Stepwise mutation of a nanobody against CcmA

The target is the cell shape determination protein CcmA from unclassified Elusimicrobiota.

Target sequence: MFGSAPRGDSREGMTLIGEEAFFHGTLSVKGSLRVEGTFEGDISDAVEIEVGVKGRILGNVAAETVVVAGEIVGNVVAAHALELLSGAKLVGDVRAPKLRIDEGASFDGSCAMGSGEDKPRRRRGKTDVETERPQAEPIS

Starting nanobody, numbered sequentially rather than by an antibody scheme: QLQLVESGGGLVQAGGSLRLSCTASGSKDMMGWFRQGPGKEREFVAVILSSADRPYYVDSVKGRFTISRDNAKNTLYLQMNSLKSEDTAVYYCAAFQLMYHLTEYWGKGTRVTVSS

Computed backbone of the complex, before any changes:
């Protein structure tokens, strides 16, 4: 996680879905969430979500920062950043101002980022993921 | 059907201030401001999650711009202080909705021109 600041979130709360846990539903988290097990459903309003190497989220995620070592199947909006660590897998659409995809991560879907023009690559197939951006034309 | 209407753009001298407004109703998961300068690609300026009060800004505007919202008026604001010529751009309000797909809604844009 990189960006505007380390948080001194006053809640100190970390929600942990442990390795052997399975949850189904909608979760709104006002702090940090660590998923080592399986969550099926939607997660909203999290400050930071970490998906461990064995962790799995099936559903939509809205958070400020998302760091994935395991798997997400669903769509993600991140207000600050999304990072896919080596070995991570994401299937779905993504919007984040900053997107980092480590070598060895798999991304299958569409994404839109801020500046930086780094197109995610699909590791399993020969996918040429090009963001088509019309250049601003001179004022007519 | 989510509609975005921006206002507040204009011509201002360097060092001045403007406040942009964007009215939007309907369900959304994240909103923000983006801008496109002459001959440049559209870039992120500031975003905020619907239920969070912690915004994120591109580095070039930190400390000068403030995003906020008024839920009673369904309005997102961008207060722009200490404007620089580099801030000249068309500013767009955007909203992002997570359902079966990630759906993006964009306003028509409001022009901001900062003169020396």
């Amino acid at each position: 996680m990189f960006g505007s600041a380390p948080r001194g979130d006053s809640r100190e709360g970390m929600t942990l879905i442990g390795e052997e846990a399975f949850f189904h539903g909608t979760l709104s988290v006002k702090g940090s969430l660590r998923v080592e097990g399986t969550f099926e459903g939607d997660i909203s309003d999290a400050v930071e979500i970490e998906v461990g190497v064995k962790g799995r989220i099936l559903g939509n995620v809205a958070a400020e920062t998302v760091v994935v070592a395991g798997e997400i199947v669903g769509n993600v909006v991140a207000a600050h950043a999304l990072e896919l660590l080596s070995g991570a897998k994401l299937v779905g659409d993504v919007r984040a101002p900053k997107l980092r995809i480590d070598e060895g991560a798999s991304f299958d879907g569409s994404c839109a980022m801020g500046s930086g023009e780094d197109k995610p690559r699909r590791r399993r197939g020969k996918t040429d993921v090009e963001t088509e951006r019309p250049q601003a034309e001179p004022i007519s | 059907q989510l509609q975005l209407v921006e206002s507040g753009g204009g011509l201002v001298q360097a060092g001045g201030s403007l406040r942009l407004s964007c009215t939007a109703s309907g369900s959304k998961d994240m909103m923000g401001w983006f801008r496109q300068g002459p001959g440049k690609e559209r870039e992120f300026v500031a975003v905020i999650l619907s239920s969070a009060d912690r915004p994120y800004y591109v580095d070039s505007v930190k400390g000068r711009f403030t995003i906020s919202r008024d839920n009673a008026k369904n309005t997102l604001y961008l207060q722009m202080n200490s404007l620089k010529s580099e801030d000249t751009a068309v500013y767009y309000c955007a909203a992002f909705q997570l359902m079966y797909h990630l759906t993006e809604y964009w306003g028509k844009g409001t022009r901001v021109t900062v003169s020396s």

All structures and outcomes here come from computed predictions of the interface, not from measurements of binding.

1. In the nanobody, methionine 30 to tyrosine and leucine 102 to asparagine gave a far poorer predicted binder, so the starting sequence remained the working design. Met30 had rested on target Val77 and Ala79, and Leu102 on target Val77, Asp93, Val94 and Arg95. The variant could not be placed reliably. A rigid ring and a polar amide may suit the surface around Val77 less well, but their effects were not separated.

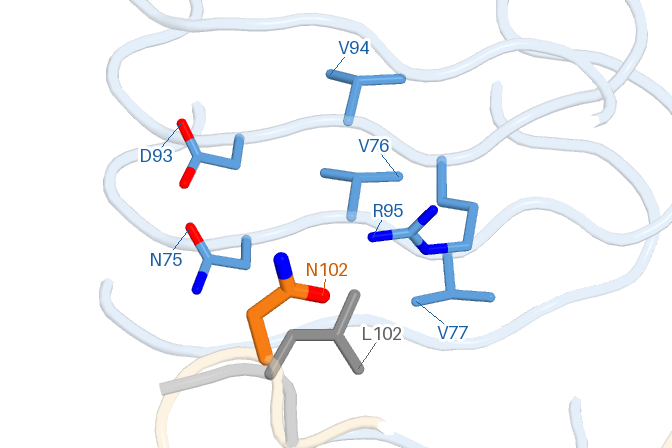
Leucine 102 to asparagine near target Val77 and Arg95, with the old side chain gray, the new one orange and target residues blue. Only one of the repeated predictions is pictured each time, with dashes for its possible hydrogen bonds; the text goes by what most predictions agree on, which may be fewer bonds.

2. Tyrosine 100 to proline, histidine 101 to serine and leucine 102 to phenylalanine together ranked far lower. Tyr100 had formed a backbone hydrogen bond with target Asn75, while His101 only grazed target Asn75 and Asp93. Phenylalanine may have been too bulky for the place leucine held against the target strands, though without a dependable model of the complex the cause stayed open.

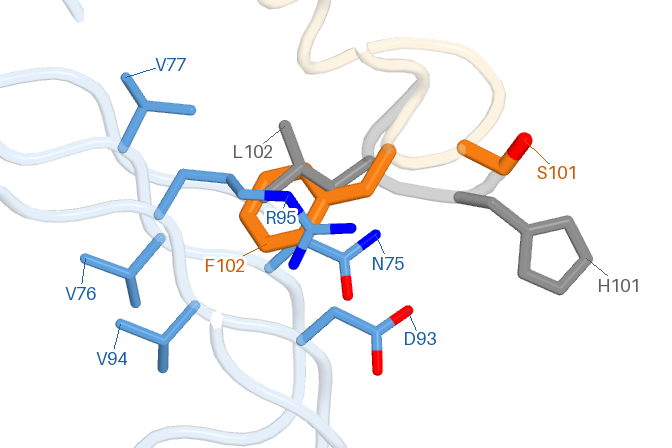
Leucine 102 to phenylalanine and histidine 101 to serine, with target Asn75, Val77, Asp93 and Arg95.

3. With leucine 49 to glycine and leucine 102 to threonine, the nanobody was far inferior by the score. Leu49 had covered target Ala62, Ala63, Glu64 and Ala79. Glycine has no side chain, and threonine is shorter and more polar than leucine, so nonpolar contact was probably lost in two places. No convincing binding position emerged.

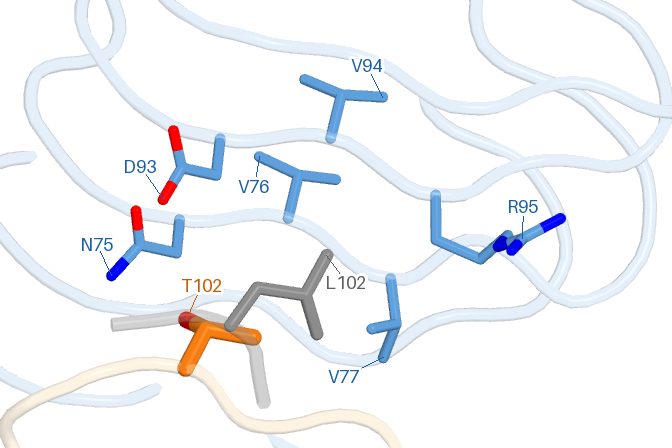
Leucine 102 to threonine, overlaid on the working design's pose beside target Val77, Asp93 and Arg95.

4. Pairing leucine 49 to isoleucine with tyrosine 56 to aspartate produced a much poorer predicted binder. Tyr56 had hydrogen-bonded to target Glu64 and lain against that residue, Ala79 and His80. The new arrangement was uncertain. Aspartate may have brought an unwelcome negative charge near Glu64, and isoleucine, which branches closer to the backbone, need not fit where leucine does.

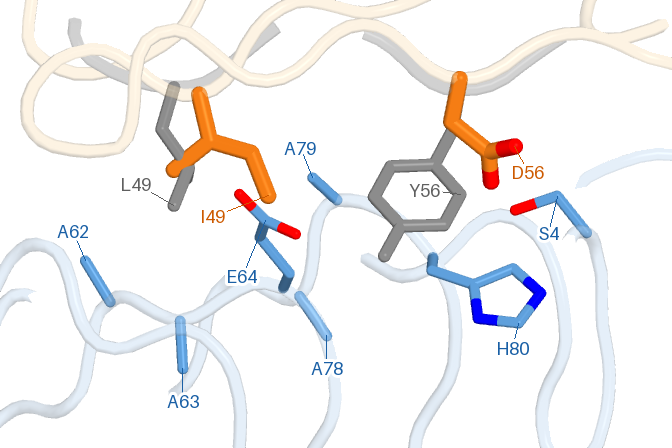
Leucine 49 to isoleucine and tyrosine 56 to aspartate, superimposed on the earlier pose with target Ala62, Glu64, Ala79 and His80.

5. Valine 47 to threonine, tyrosine 56 to asparagine and phenylalanine 96 to tyrosine ranked much lower than the working design. Val47 had touched target Ala79, and Phe96 had leaned on target Arg95. Both positions gained a hydroxyl, which can be costly to bury without a partner. The complex was too uncertain to test that idea or to distinguish it from the effect of Asn56.

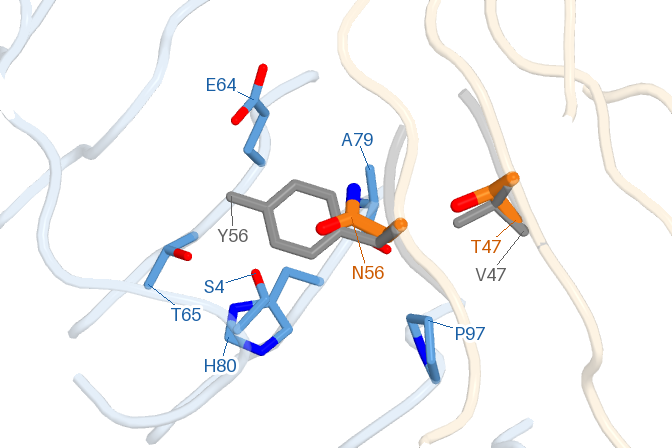
Tyrosine 56 to asparagine and valine 47 to threonine, overlaid on the earlier pose near target Glu64, Ala79, His80 and Pro97.

6. The combination of tyrosine 56 to tryptophan and phenylalanine 96 to methionine was far inferior by the score, leaving the starting sequence in place. No trustworthy geometry was obtained. The larger ring may have crowded target Glu64, Ala79 and His80, while methionine lacks the flat aromatic face that Phe96 could offer target Arg95.

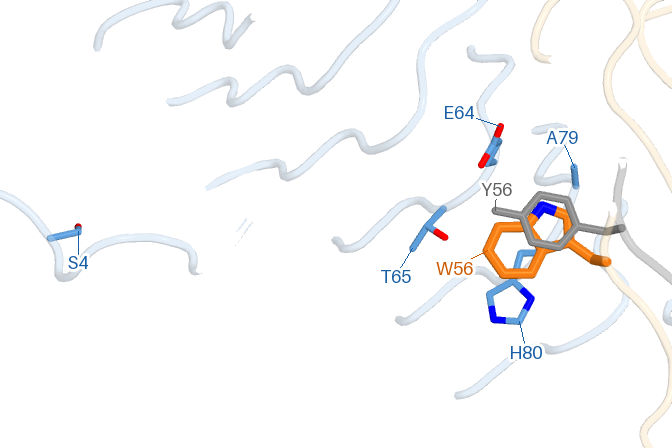
Tyrosine 56 to tryptophan beside target Glu64, Ala79 and His80.

7. Aspartate 53 to glycine and tyrosine 56 to serine made a far better predicted binder, which became the working design. Asp53 had made no steady contact, and Gly53 only brushed target Glu64. Ser56 gave up tyrosine's hydrogen bond to Glu64, formed one to the backbone of target Ala79, and stayed against target His80. Nearby, binder Arg54 stopped packing against Glu64 but gained backbone hydrogen bonds with Glu64 and His80, and binder Pro55 gained one with His80. A smaller side chain and a more flexible backbone plausibly let this segment settle against the target loops, although neither mutation can take the credit alone.

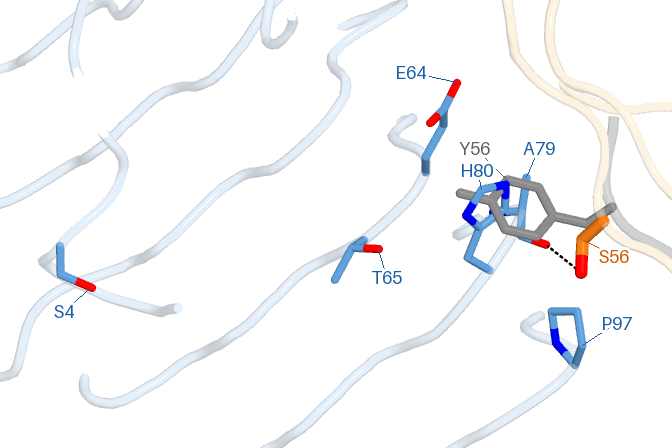
Tyrosine 56 to serine among target Glu64, Ala79, His80 and Pro97.

8. Applied to that design, proline 55 to asparagine and glutamate 104 to aspartate ranked far lower. Pro55 had made a backbone hydrogen bond with target His80, and Glu104 a salt bridge with target Arg95. The variant had no well-defined position on the target. Losing proline may have loosened the backbone, and aspartate, one carbon shorter than glutamate, may have struggled to reach the arginine.

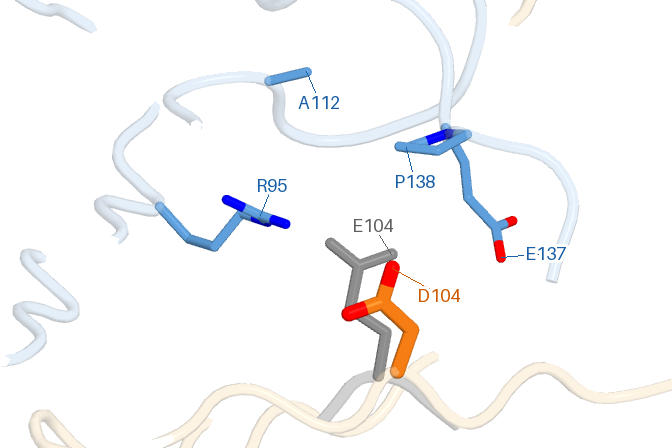
Glutamate 104 to aspartate, superimposed on the working design's pose near target Arg95 and Ala112.

9. Serine 56 to aspartate with histidine 101 to tyrosine was much inferior by the score. Asp56 still lay against target His80 but lost the hydrogen bond to the backbone of target Ala79. Tyr101, like histidine, hardly met target Asn75. The contacts therefore suggest that a charged side chain at position 56 was the problem, though this step did not isolate it.

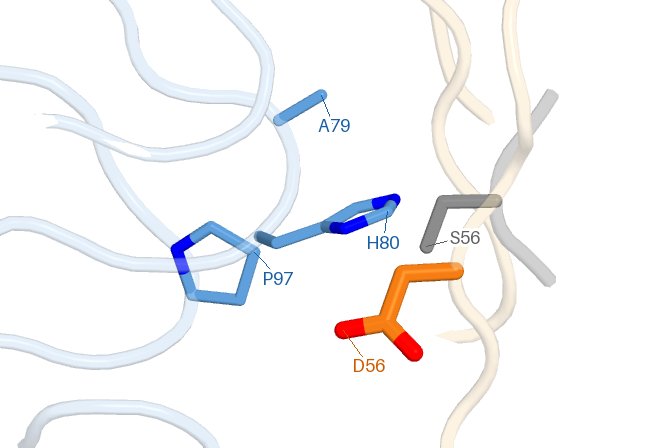
Serine 56 to aspartate with target Ala79, His80 and Pro97.

10. Methionine 99 to glycine and tyrosine 100 to proline ranked higher, and both were carried forward. Gly99 kept the backbone hydrogen bond with target Asn60, an interaction that needs no binder side chain. Tyr100 by now only skimmed target Asn75, as did Pro100. The contacts did not explain the gain, though a glycine and proline pair may favor a suitable turn in this loop. Proline 100 had also appeared in step 2, which shows why a group's outcome cannot be assigned to each member.

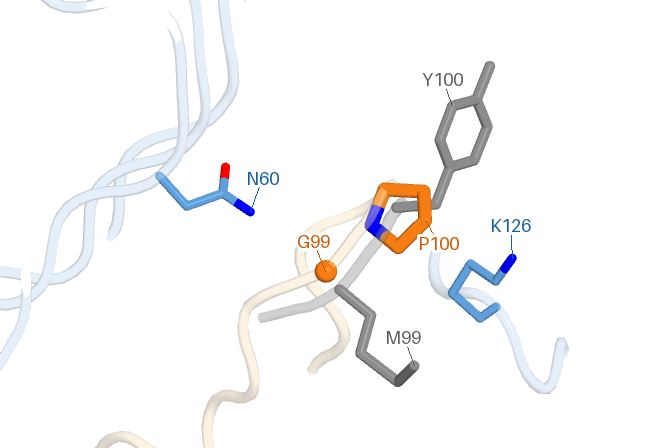
Methionine 99 to glycine and tyrosine 100 to proline, with target Asn60 and Lys126.

11. A far poorer predicted binder resulted from methionine 30 to alanine and serine 56 to tyrosine. Met30 had spanned target Val77, Ala79 and Arg95, more than alanine could be expected to cover. Restoring tyrosine may also have disturbed the close fit of Ser56 against target Ala79 and His80. Both explanations are tentative, as the variant could not be docked with confidence.

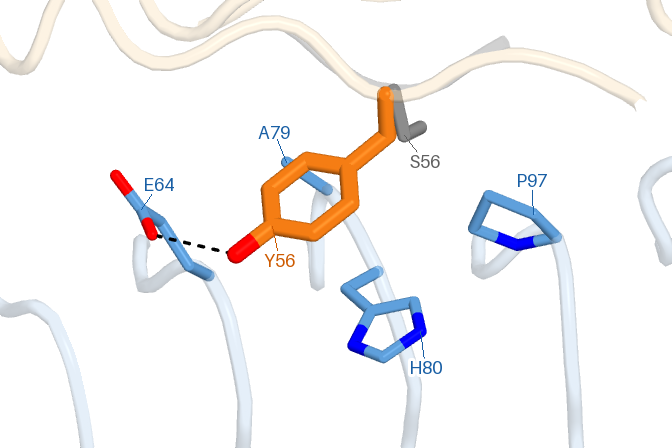
Serine 56 to tyrosine next to target Glu64, Ala79 and His80.

12. Arginine 54 to tyrosine and glutamate 104 to tyrosine ranked much lower. Arg54 had made backbone hydrogen bonds with target Glu64 and His80, while Glu104 had lain along target Arg95 and paired with its charge. Neutral tyrosine cannot form that salt bridge, a plausible cost, but the new contacts were too uncertain to read.

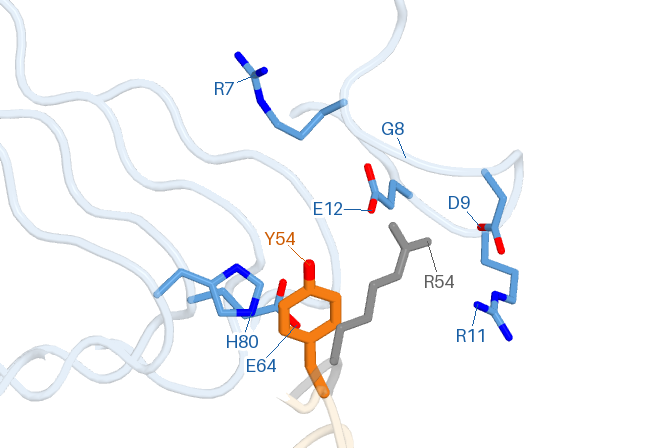
Arginine 54 to tyrosine, overlaid on the earlier pose with target Arg7, Glu12, Glu64 and His80.

13. The variant carrying serine 56 to arginine and proline 100 to phenylalanine was far inferior by the score. Its placement was unresolved. A long, charged arginine probably fitted poorly where serine had bonded to the backbone of target Ala79. Pro100 had scarcely contacted target Asn75, so any cost there may have come from loop shape or added bulk.

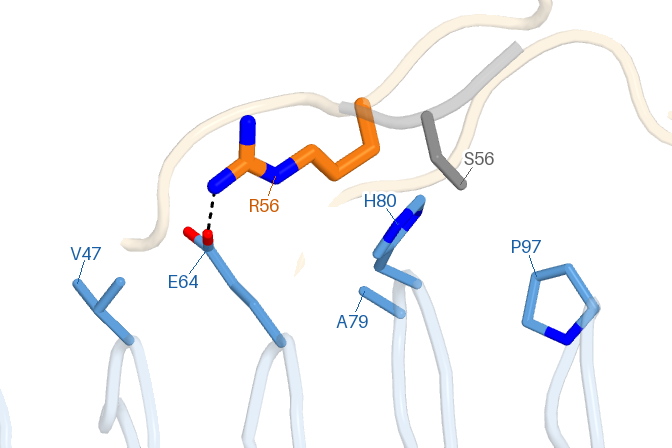
Serine 56 to arginine near target Glu64, Ala79, His80 and Pro97.

14. Leucine 98 to valine, leucine 102 to tryptophan and tyrosine 105 to leucine yielded a much poorer predicted binder. Leu98 had reached across target Asn60, Ala62, Asn75, Val76 and Val77. In a shifted pose, Val98 contacted only the target strand from Asn60 to Ala62, with a backbone hydrogen bond to Asn60. Trp102 kept leucine's contacts with target Asn75 and Arg95 but traded Asp93 for Asn60 and Val77, and position 105 made no steady contact before or after. Binder Asp29 met target Ala62, but binder Met30 left Arg95 and binder Gly99 lost its bond to Asn60. Shrinking one leucine and enlarging the other seems to have unseated the loop.

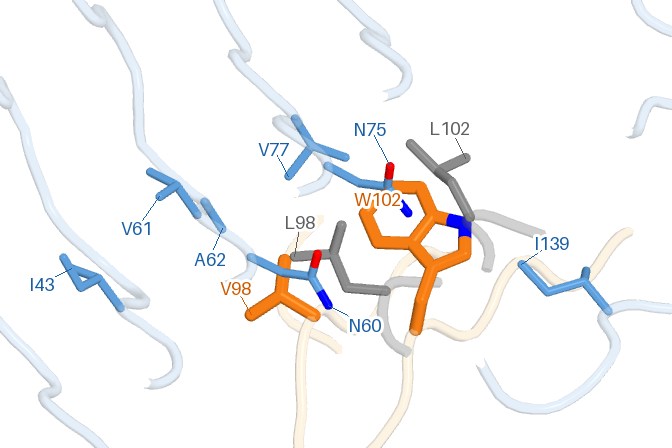
Leucine 98 to valine and leucine 102 to tryptophan, with target Asn60, Ala62, Asn75 and Val77.

15. Lysine 28 to alanine, alanine 52 to glycine and serine 56 to glycine were together superior by the score, and all entered the working design. Positions 28 and 52 had no steady target contact in either form. Gly56 lost serine's hydrogen bond and only grazed target Ala79 and His80. As the pose shifted, binder Arg54 gained a further hydrogen bond to His80, while binder Leu98 and Trp106 lost contact with target Ala62 and Gly114, respectively. Added flexibility may have helped Arg54 settle, but these mixed changes only partly account for the result.

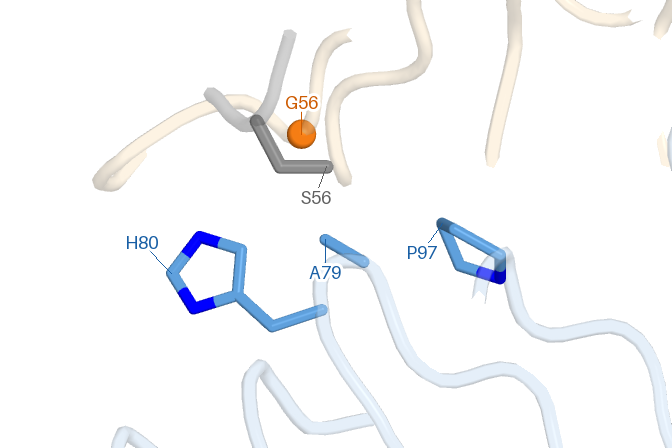
Serine 56 to glycine beside target Ala79, His80 and Pro97.

16. Aspartate 29 to leucine, glycine 53 to arginine and arginine 54 to histidine ranked far lower. Position 29 remained peripheral. Where Gly53 had merely brushed target Glu64, Arg53 formed a salt bridge with target Glu12 and hydrogen bonds to the backbone of target Lys30 and Asp45. His54 bonded to Glu64 but, of arginine's backbone hydrogen bonds, kept only the one with target His80. The nanobody also moved: its Met30 left target Ala79, its Val47 left target Pro97, and its Ser50 replaced Ser51 in bonding to Asp45. The new polar contacts apparently did not make up for the disturbed fit.

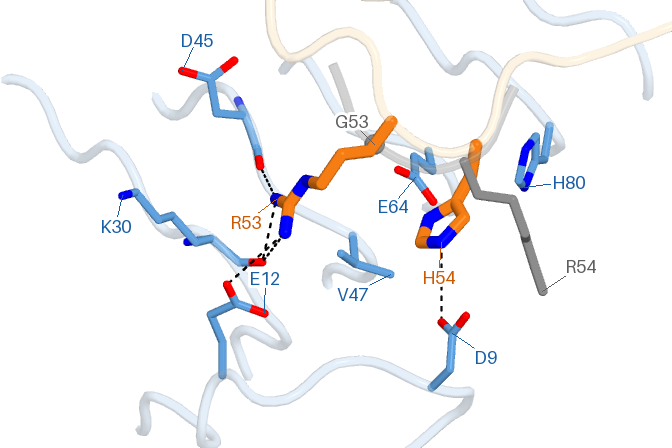
Arginine 54 to histidine and glycine 53 to arginine among target Glu12, Lys30, Asp45, Glu64 and His80.

17. Glycine 52 to arginine, glycine 56 to tyrosine and phenylalanine 96 to valine gave a far poorer predicted binder. Position 52, previously clear of the target, now set a positive charge against target Lys30, where repulsion is likely. Tyr56 lay against target His80, Pro97 and Lys98 and hydrogen-bonded to the lysine, and Val96 touched target Val77 as well as Arg95. The pose shifted, however, costing binder Arg54 its extra hydrogen bond to His80, binder Val47 its contact with Pro97 and binder Ser51 its packing against target Asp45. The added bulk may have displaced more useful interactions than it supplied.

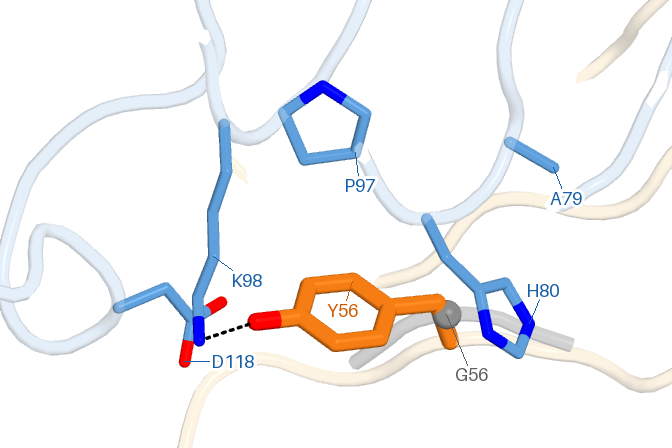
Glycine 56 to tyrosine with target Ala79, His80, Pro97 and Lys98.

18. Leucine 98 to isoleucine and histidine 101 to serine ranked lower and were not kept. Ile98 retained contact with target Asn60, Asn75 and Val77 but lost Val76. Ser101, like histidine, made only glancing contact with Asn75. This suggests that side-chain shape matters at position 98 even when size is unchanged.

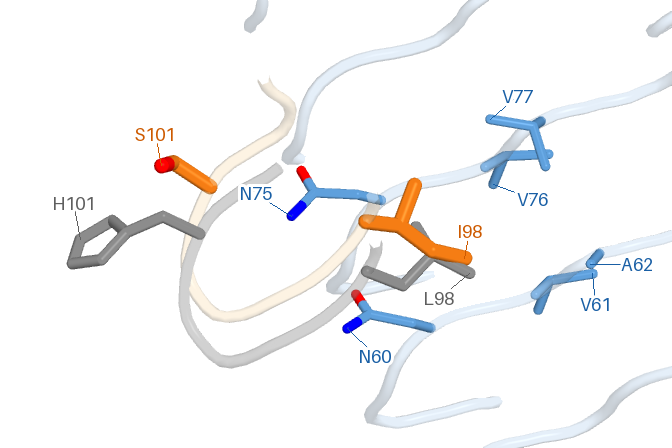
Leucine 98 to isoleucine and histidine 101 to serine near target Asn60, Asn75, Val76 and Val77.

The best design overall came from step 15 and ranked far higher than the start, with a confidently predicted interface. Relative to the start, it carried lysine 28 to alanine, alanine 52 to glycine, aspartate 53 to glycine, tyrosine 56 to glycine, methionine 99 to glycine and tyrosine 100 to proline.

Final sequence: QLQLVESGGGLVQAGGSLRLSCTASGSADMMGWFRQGPGKEREFVAVILSSGGRPGYVDSVKGRFTISRDNAKNTLYLQMNSLKSEDTAVYYCAAFQLGPHLTEYWGKGTRVTVSS

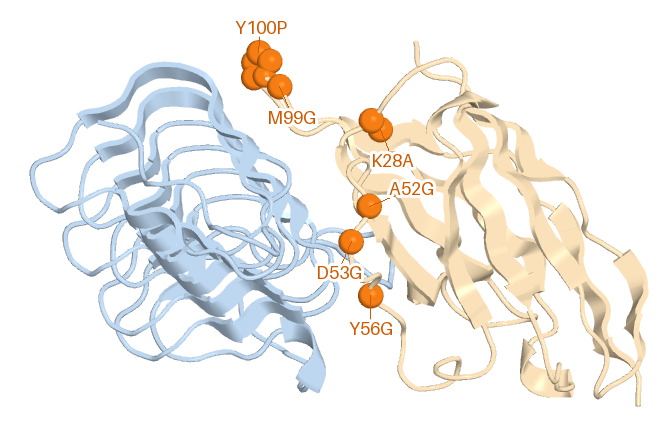
The whole final complex, with the target pale blue, the nanobody pale orange and side chains that differ from the start as orange spheres.

Against CcmA, the predictions favor a binder that covers the target strands with closely fitting nonpolar side chains. Binder Leu98 lies across target Asn60 and Asn75 to Val77, while binder Met30, Phe96 and Leu102 gather around target Arg95, whose charge is met by binder Glu104. Binder Val47 and Leu49 cover target Ala79, and binder Phe34 and Phe44 extend the contact to target Met113.

Beside target Glu64 and His80, the predictions favor small residues and a close backbone approach. Glycines at binder positions 52, 53 and 56 flank the hydrogen-bonding Arg54 and Pro55, with Ser51 bonded to target Asp45. Likewise, the favored Gly99 and Pro100 pair leaves the binder backbone to engage target Asn60 and Asn75.

The predictions disfavor variants with bulky or charged residues at binder position 56, arginine at 52 or 53, or replacements for Met30, Phe96, Glu104 and the interface leucines. Because mutations always came in groups, these preferences are firmer for the combinations than for any single residue.